# Substitutions in a minibinder against the ribonuclease P protein component

The target is the ribonuclease P protein component from Bifidobacteriaceae.

Target sequence: MDRLKGHKDFVAVLKKHQKFSSRDIVLHYSIYRQPEPGSPRKGIKSSPVTGCRDIDIRLGLAVSKSVGNAVMRNTVKRRLRVLAKKYEGYLTDLPSAGTLCIDIVVRAKPSAAYARFDALDSQMEKIYAGLREKSAEYPADKPAA

Starting minibinder sequence: FNEDLLDMLLTFIDFMINMVDEGGPSEIRSLRGLLREAQRVYRELRREVRRSRDLSSEERRELNQILREKRRDLREIERQIRRLERRAQ

A model of the two together, with the target as the first chain:
């Protein structure tokens, strides 16, 4: 799972206004296909390099200073990274008809400082399940049918 | 009233704070880009609070207090970026 670092990519996610919210977490997302087929490599498959995976995920984390001091913020940040990694399979295991890119920004609300790990775990699982459904609904490339 | 702008601003600020904490001087150009966008969202949100007819006087006061707090956060982030820039010379 790659990090979402570019300011333009980050802005693009937020401008989509697509999100899941829970008690302690807001997850913003952007689902899109690889850059337009203005790179028509149909005769030359690039699959050998990354052919194991049709879904590319980038993650940014945002933990409010209102959560607490640096120790508390780092703790919440690590917990959210662990959980994002835990549920990554919900997205990468999708039977995708083509390559999807999923850019994700997760923000911890101030209440996350007091949330139990199992509460964050349940919230992240539900959010990733919902994101899986949105990703599965995303229009495929022109399939055989 | 458009709460999407508030969510965007909060997320911009928190993300930049995390980048400053975890990133080094190599993140300066990205942080400057994010700061510029967050400042734009801040100004737009301030205008929305001022012009909204759906807000009670109390709600407007609360949102203005949040705006003042986030303005201070943006100023602090800019200070941290300037410190990183000086180290990268």
């Amino acid at each position: 799972m790659d990090r979402l670092k570019g300011h333009k990519d980050f802005v693009a996610v937020l401008k989509k206004h697509q999100k899941f919210s829970s008690r302690d977490i807001v997850l913003h997302y952007s689902i899109y296909r690889q850059p337009e087929p203005g790179s028509p490599r149909k005769g030359i498959k690039s699959s050998p390099v990354t052919g194991c995976r049709d879904i590319d995920i980038r993650l940014g984390l945002a933990v409010s200073k209102s959560v607490g001091n640096a120790v508390m913020r780092n703790t919440v940040k690590r917990r959210l990274r662990v959980l994002a990694k835990k549920y990554e399979g919900y997205l990468t295991d999708l039977p995708s008809a083509g390559t999807l890119c999923i850019d994700i920004v997760v923000r911890a609300k101030p209440s996350a400082a007091y949330a139990r790990f199992d509460a964050l775990d349940s919230q992240m699982e539900k959010i990733y399940a919902g994101l899986r459904e949105k990703s599965a609904e995303y229009p495929a490339d022109k399939p055989a049918a | 009233f458009n709460e999407d702008l508030l969510d965007m601003l909060l997320t911009f600020i928190d993300f930049m704070i995390n980048m400053v904490d975890e990133g080094g001087p190599s993140e300066i150009r990205s942080l400057r880009g994010l700061l510029r966008e967050a400042q734009r969202v801040y100004r737009e949100l301030r205008r929305e609070v001022r012009r909204s007819r759906d807000l009670s006087s109390e709600e407007r006061r609360e949102l203005n207090q949040i705006l003042r707090e986030k303005r201070r956060d943006l100023r602090e982030i800019e200070r941290q970026i300037r410190r990183l820039e000086r180290r990268a010379q």

All structures and effects on binding described here are computational predictions, not measurements.

Trial 1. Changing phenylalanine 12 to methionine and aspartate 14 to histidine, both in the binder's first helix, gives a poorer predicted binder than the parent sequence (the best design so far). Met12 keeps contact with target Leu14 but loses Phe10 and Val11, while His14 exchanges target Val63 for Arg107. Reduced hydrophobic coverage may contribute, and neither substitution is kept.

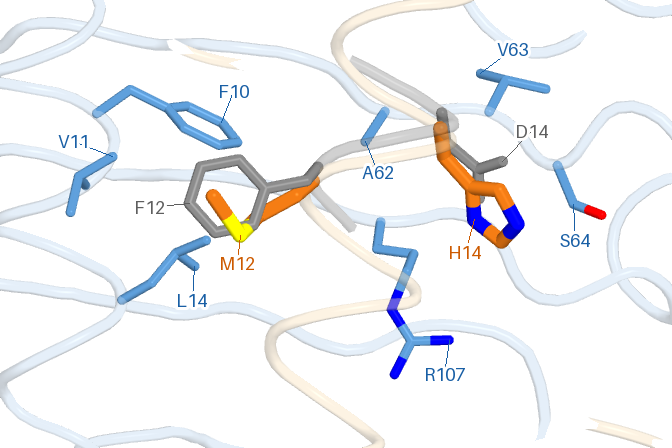
Phenylalanine 12 to methionine and aspartate 14 to histidine near target Phe10, Leu14, Ala62 and Arg107, with old side chains gray, new ones orange and target residues blue. Each close-up shows one of several predicted models, with close polar atoms joined by dashes; the discussion ignores those that don't recur across predictions.

Trial 2. Phenylalanine 15 to glutamine with glutamate 22 to leucine is predicted to destabilize the complex severely, leaving no reliable binding arrangement. Phe15 lay against target Phe10 and Gly60, and Glu22 formed salt bridges with target Arg3, Lys77 and Arg81. Each replacement plausibly mismatches its surroundings, and both are discarded.

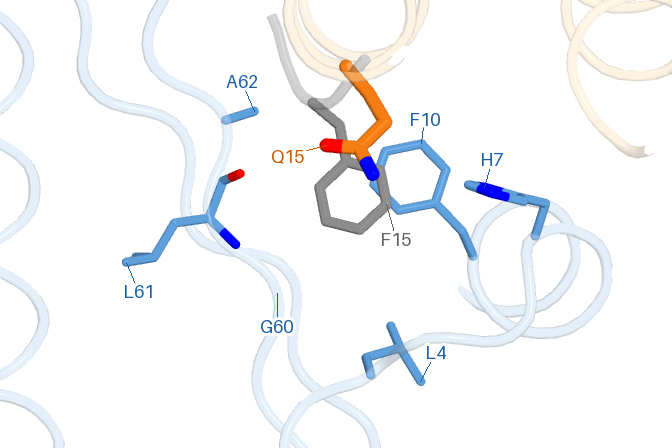
Phenylalanine 15 to glutamine, near target Phe10, Gly60 and Ala62.

Trial 3. With phenylalanine 15 to tyrosine and, in the third helix, aspartate 73 to glutamate, predicted binding is essentially unchanged. Tyr15 still meets target Phe10, while Glu73 loses the salt bridge to target Lys65, which therefore seems dispensable. The parent sequence stands.

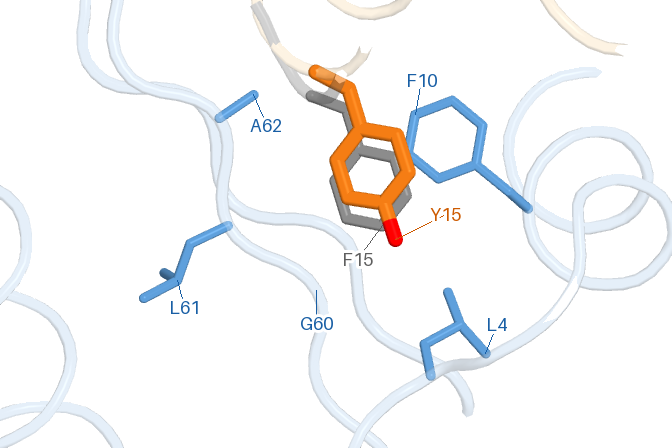
Phenylalanine 15 to tyrosine, beside target Phe10 and Gly60.

Trial 4. Threonine 11 to glutamine brings a large predicted loss and is dropped. Thr11 rests against target Phe10, Leu14 and Arg107 and hydrogen-bonds to His28 and Arg107. Glutamine cannot be placed with confidence, suggesting that a longer side chain cannot combine these roles.

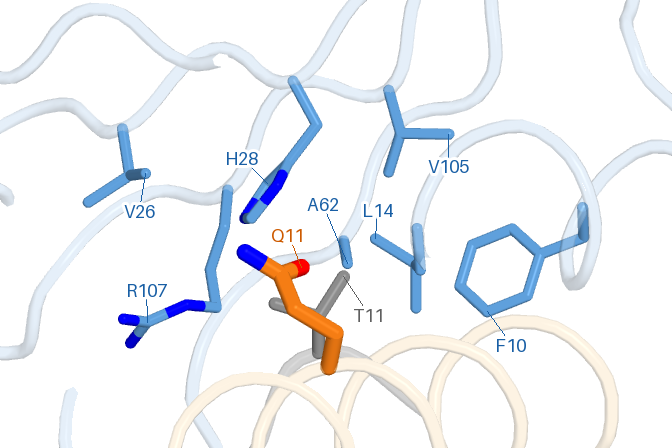
Threonine 11 to glutamine, among target Phe10, Leu14, His28 and Arg107.

Trial 5. Asparagine 18 to glutamine makes little predicted difference and is not adopted. The longer amide retains a hydrogen bond to the backbone of target Leu61 and adds one to that of Val63, but no longer lies against Ala62 and Lys77. These changes may cancel.

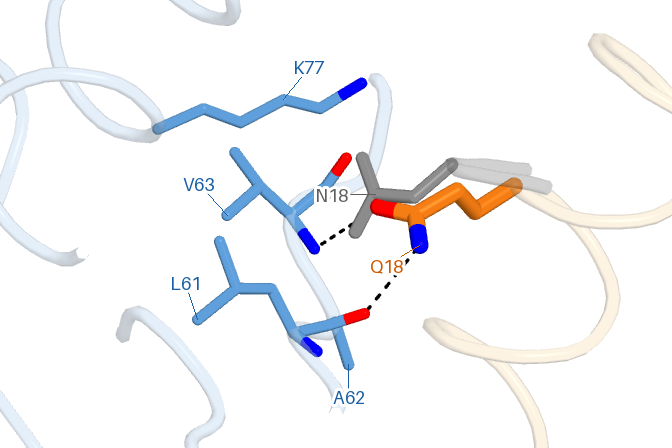
Asparagine 18 to glutamine, near target Leu61, Val63 and Lys77.

Trial 6. Isoleucine 17 to aspartate is predicted to stabilize the complex and enters the parent sequence. Isoleucine offered target Lys65 only nonpolar contact, whereas aspartate also forms a salt bridge. This charge pairing probably explains the gain, even though binder Asp73 gives up its own bridge to that lysine.

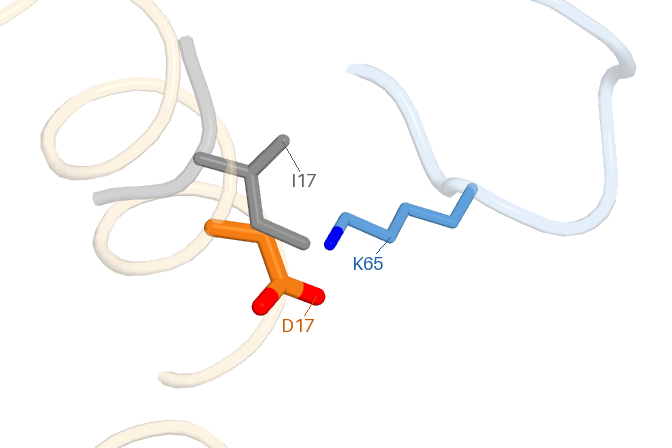
Isoleucine 17 to aspartate, beside target Lys65.

Trial 7. The modelled interface deteriorates sharply with aspartate 4 to phenylalanine and threonine 11 to aspartate, and no dependable complex emerges. The first removes the charge that paired with target Lys19, and the second puts a charge where threonine met target Phe10 and Leu14. Either could be responsible, and neither is retained.

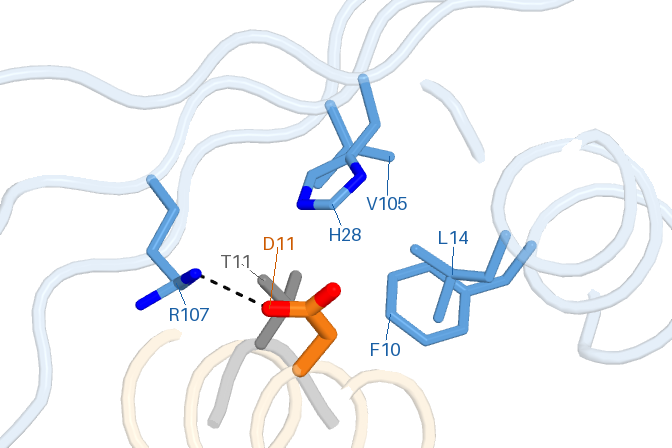
Threonine 11 to aspartate, among target Phe10, Leu14, His28 and Arg107.

Trial 8. Aspartate 7 to lysine yields a much poorer predicted binder and is rejected. Asp7 formed salt bridges with target Lys19 and Arg107. A positive charge here is likely to repel both, and the binder's position becomes uncertain.

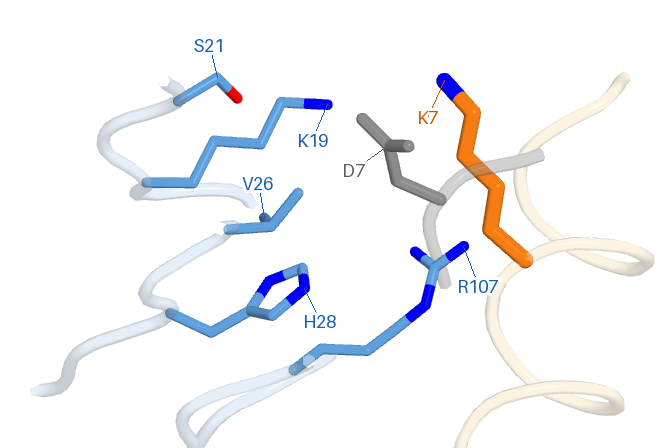
Aspartate 7 to lysine, near target Lys19 and Arg107.

Trial 9. Aspartate 14 to glycine with aspartate 21 to glutamate produces a predicted gain, and both are carried forward. Asp14 pressed against target Ala62, Val63, Ser64 and Arg107. Glycine, having no side chain, appears to let the helix approach closely, and a hydrogen bond forms between its backbone and that of Val63. The longer Glu21 keeps the salt bridge to target Arg73 and also reaches Lys77. Their separate contributions are unknown.

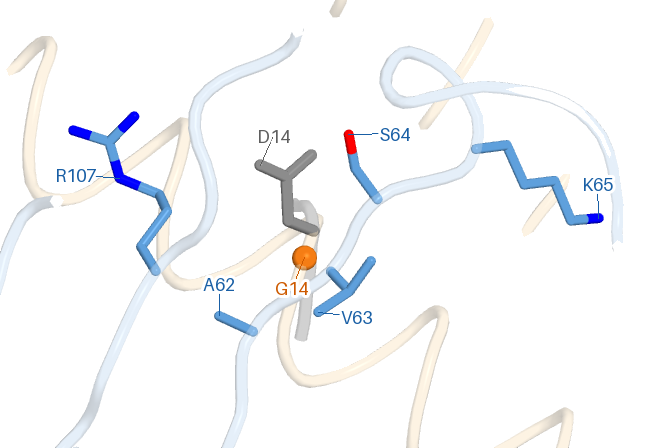
Aspartate 14 to glycine, facing target Ala62, Val63 and Ser64.

Trial 10. Leucine 10 to tryptophan with glycine 14 to threonine is predicted to destabilize the complex greatly. Trp10 contacts target Arg107, as leucine did. Thr14 meets target Ala62, Val63, Ser64 and Arg107, but the backbone hydrogen bond disappears. Added bulk at either position may hold the helix away, and the parent sequence is kept.

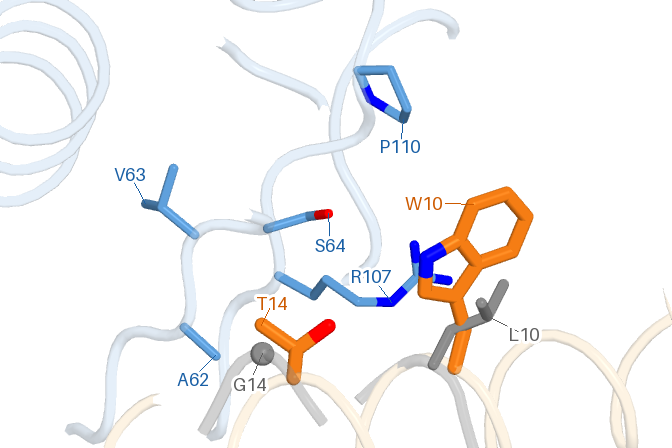
Leucine 10 to tryptophan and glycine 14 to threonine, near target Val63, Ser64 and Arg107.

Trial 11. The modelled interface improves with phenylalanine 15 to valine and, in the second helix, serine 30 to threonine. Val15 retains target Phe10 and trades Gly60 for Ala62. Ser30 only grazed the target, whereas Thr30 settles against its Gly6 and His7. A snugger fit at either site could account for the gain, and both join the parent sequence.

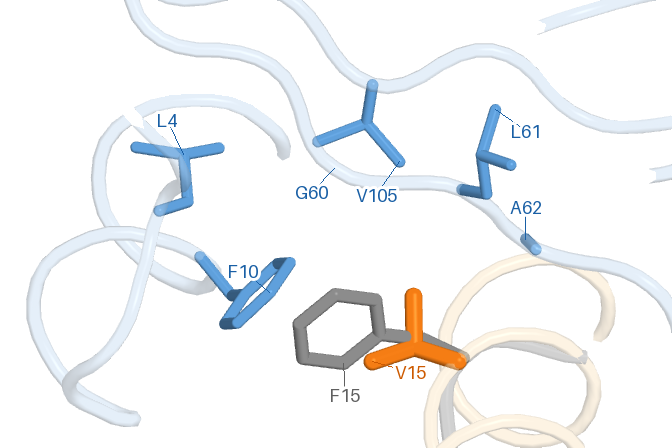
Phenylalanine 15 to valine, near target Phe10, Gly60 and Ala62.

Trial 12. Shortening glutamate 22 to aspartate leaves predicted binding about level. The salt bridge to target Lys77 survives while that to Arg81 is lost, so the latter seems to add little. Glutamate stays.

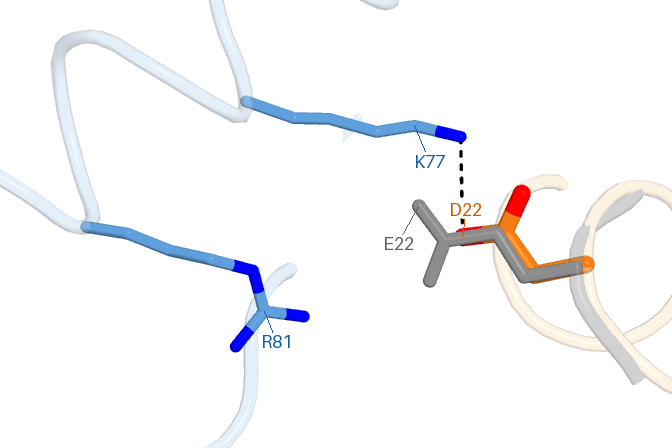
Glutamate 22 to aspartate, near target Lys77 and Arg81.

Trial 13. A large predicted loss follows glycine 14 to leucine with threonine 30 to tyrosine. Tyr30 adds contacts with target Lys5 and Phe10, and Leu14 lies against target Ala62, Val63, Ser64 and Arg107. However, backbone hydrogen bonds from position 14 to target Val63 and from binder Asp17 to target Lys65 vanish, suggesting a displaced helix. Both substitutions are discarded.

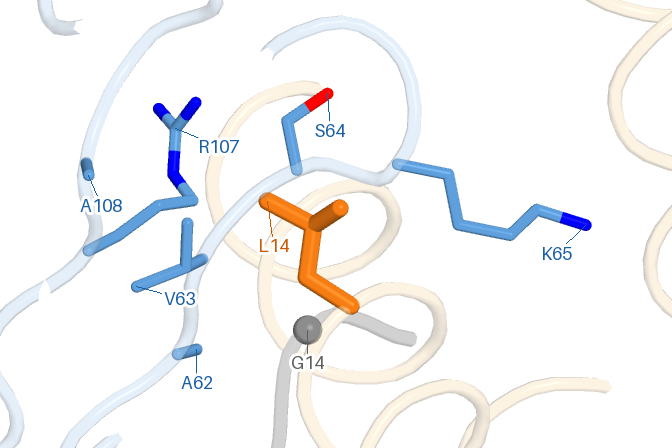
Glycine 14 to leucine, facing target Ala62, Val63, Ser64 and Arg107.

Trial 14. Glycine 14 to alanine with glutamate 22 to lysine makes a poorer predicted binder and is set aside. Even alanine forfeits the backbone bond to target Val63. Lys22 loses the salt bridges to target Lys77 and Arg81 and sits near the like-charged target Arg3. Both effects may contribute.

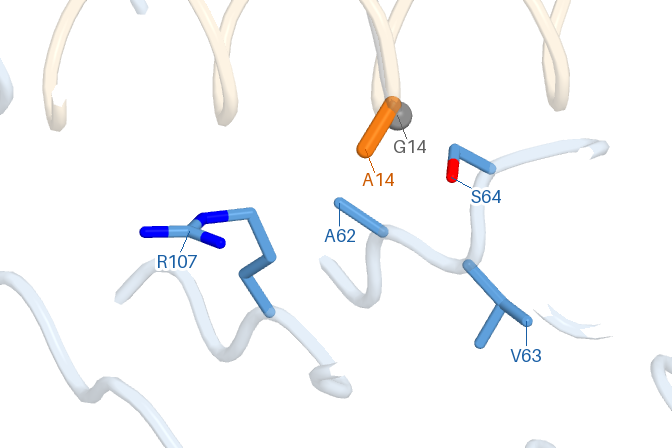
Glycine 14 to alanine, facing target Ala62, Val63 and Ser64.

Trial 15. Methionine 16 to leucine with proline 25 to isoleucine, the latter in the second helix, has no appreciable predicted effect. Neither position makes consistent contact with the target before or after, which probably explains the indifference. The parent sequence remains.

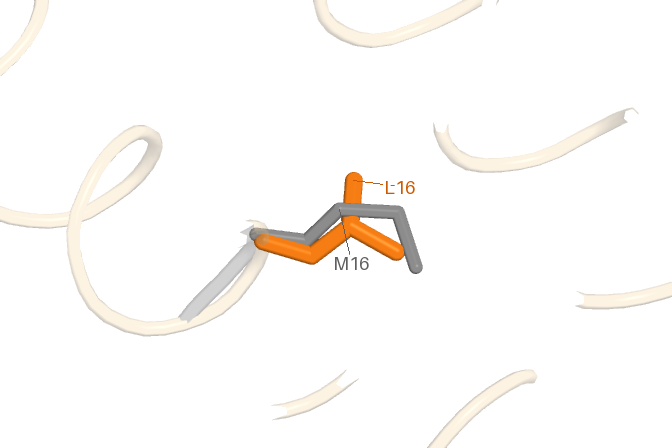
Methionine 16 to leucine, with no target residue close enough to be drawn.

Trial 16. Aspartate 7 to proline is roughly neutral for predicted binding and is not adopted. Proline still touches target Lys19 but forms no salt bridge to it or to Arg107. Although the parent sequence has changed since trial 8, this suggests that lysine's positive charge mattered more there than the missing bridges.

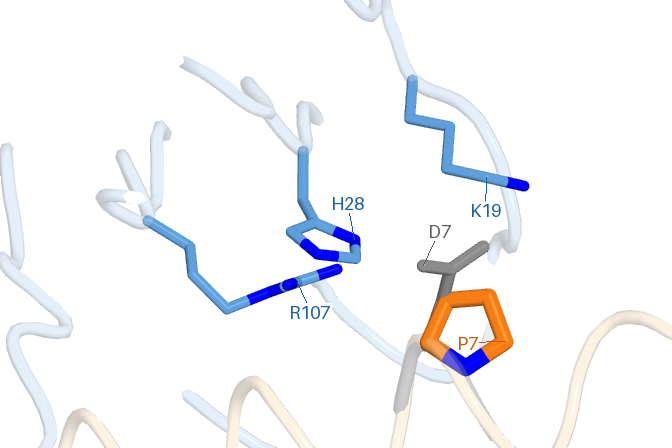
Aspartate 7 to proline, near target Lys19 and Arg107.

Trial 17. With glycine 14 to leucine and, in the third helix, glutamine 80 to aspartate, the modelled interface deteriorates markedly. Leu14 again loses the backbone bond to target Val63, and Asp80 lacks glutamine's hydrogen bond to target Lys65. The resemblance to trial 13 points toward leucine, although it is never tested alone. Neither substitution is kept.

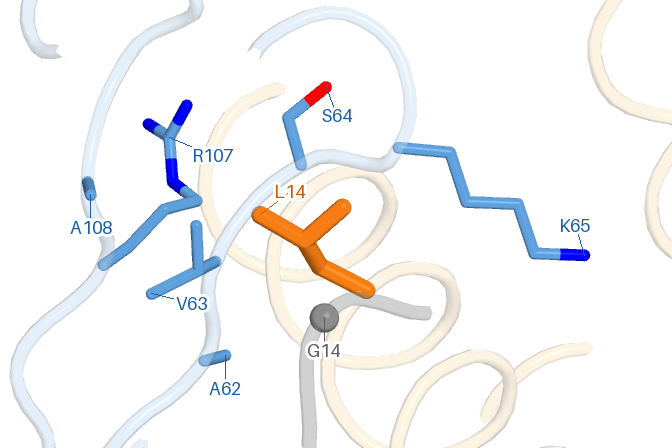
Glycine 14 to leucine, near target Val63, Ser64, Lys65 and Arg107.

Trial 18. Glycine 33 to alanine, in the second helix, with glutamine 80 to leucine leaves predicted binding much as it was. Ala33 makes fuller contact with target His7, while Leu80 loses the hydrogen bond to target Lys65 and only brushes it. These effects may be minor or offsetting, and the parent sequence stands.

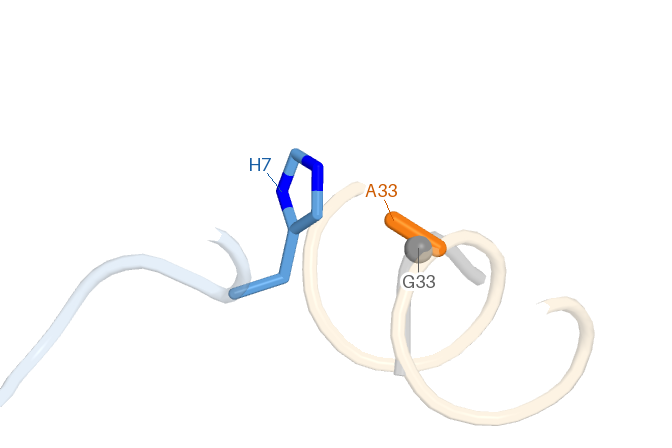
Glycine 33 to alanine, beside target His7.

The best design overall comes from trial 11 and carries Gly14, Val15, Asp17, Glu21 and Thr30. It is a far better predicted binder than the starting design, with a confidently modelled interface.

Final sequence: FNEDLLDMLLTFIGVMDNMVEEGGPSEIRTLRGLLREAQRVYRELRREVRRSRDLSSEERRELNQILREKRRDLREIERQIRRLERRAQ

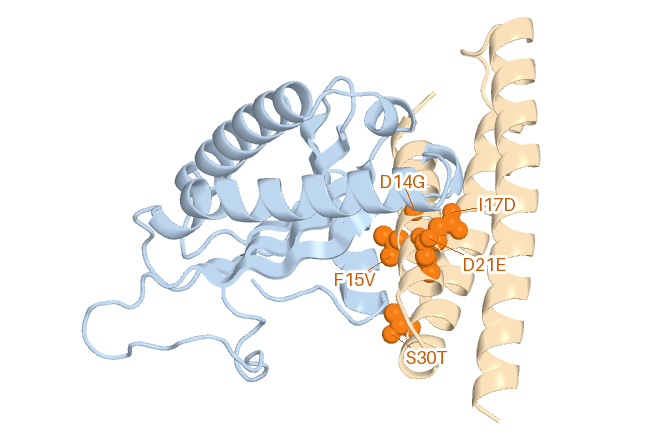
The final complex, with the target pale blue, the binder pale orange and side chains that differ from the start as orange spheres.

The predictions favor a first helix that lies close against the target. Binder position 11 suits threonine, compact enough to fit against target Leu14 and Val105 while hydrogen-bonding to His28 and Arg107. Position 14 appears to want glycine for its backbone bond to target Val63: every replacement of that glycine accompanied a predicted loss, though always alongside another substitution. Hydrophobic residues at binder positions 8, 12, 15 and 34 cover target Phe10, Val11 and Leu14, with valine or an aromatic ring accommodated at 15, while Thr30 rests on target Gly6 and His7.

Around this core, the predictions favor acidic side chains at binder position 17, facing target Lys65, and at 21 and 22, facing target Arg73, Lys77 and Arg81. Position 18 accepts either amide, and positions 16 and 25 appear permissive. They argue against glutamine at 11, lysine at 7 and, less conclusively, aspartate at 11, glutamine at 15, loss of the acid at 22 and any side chain at 14.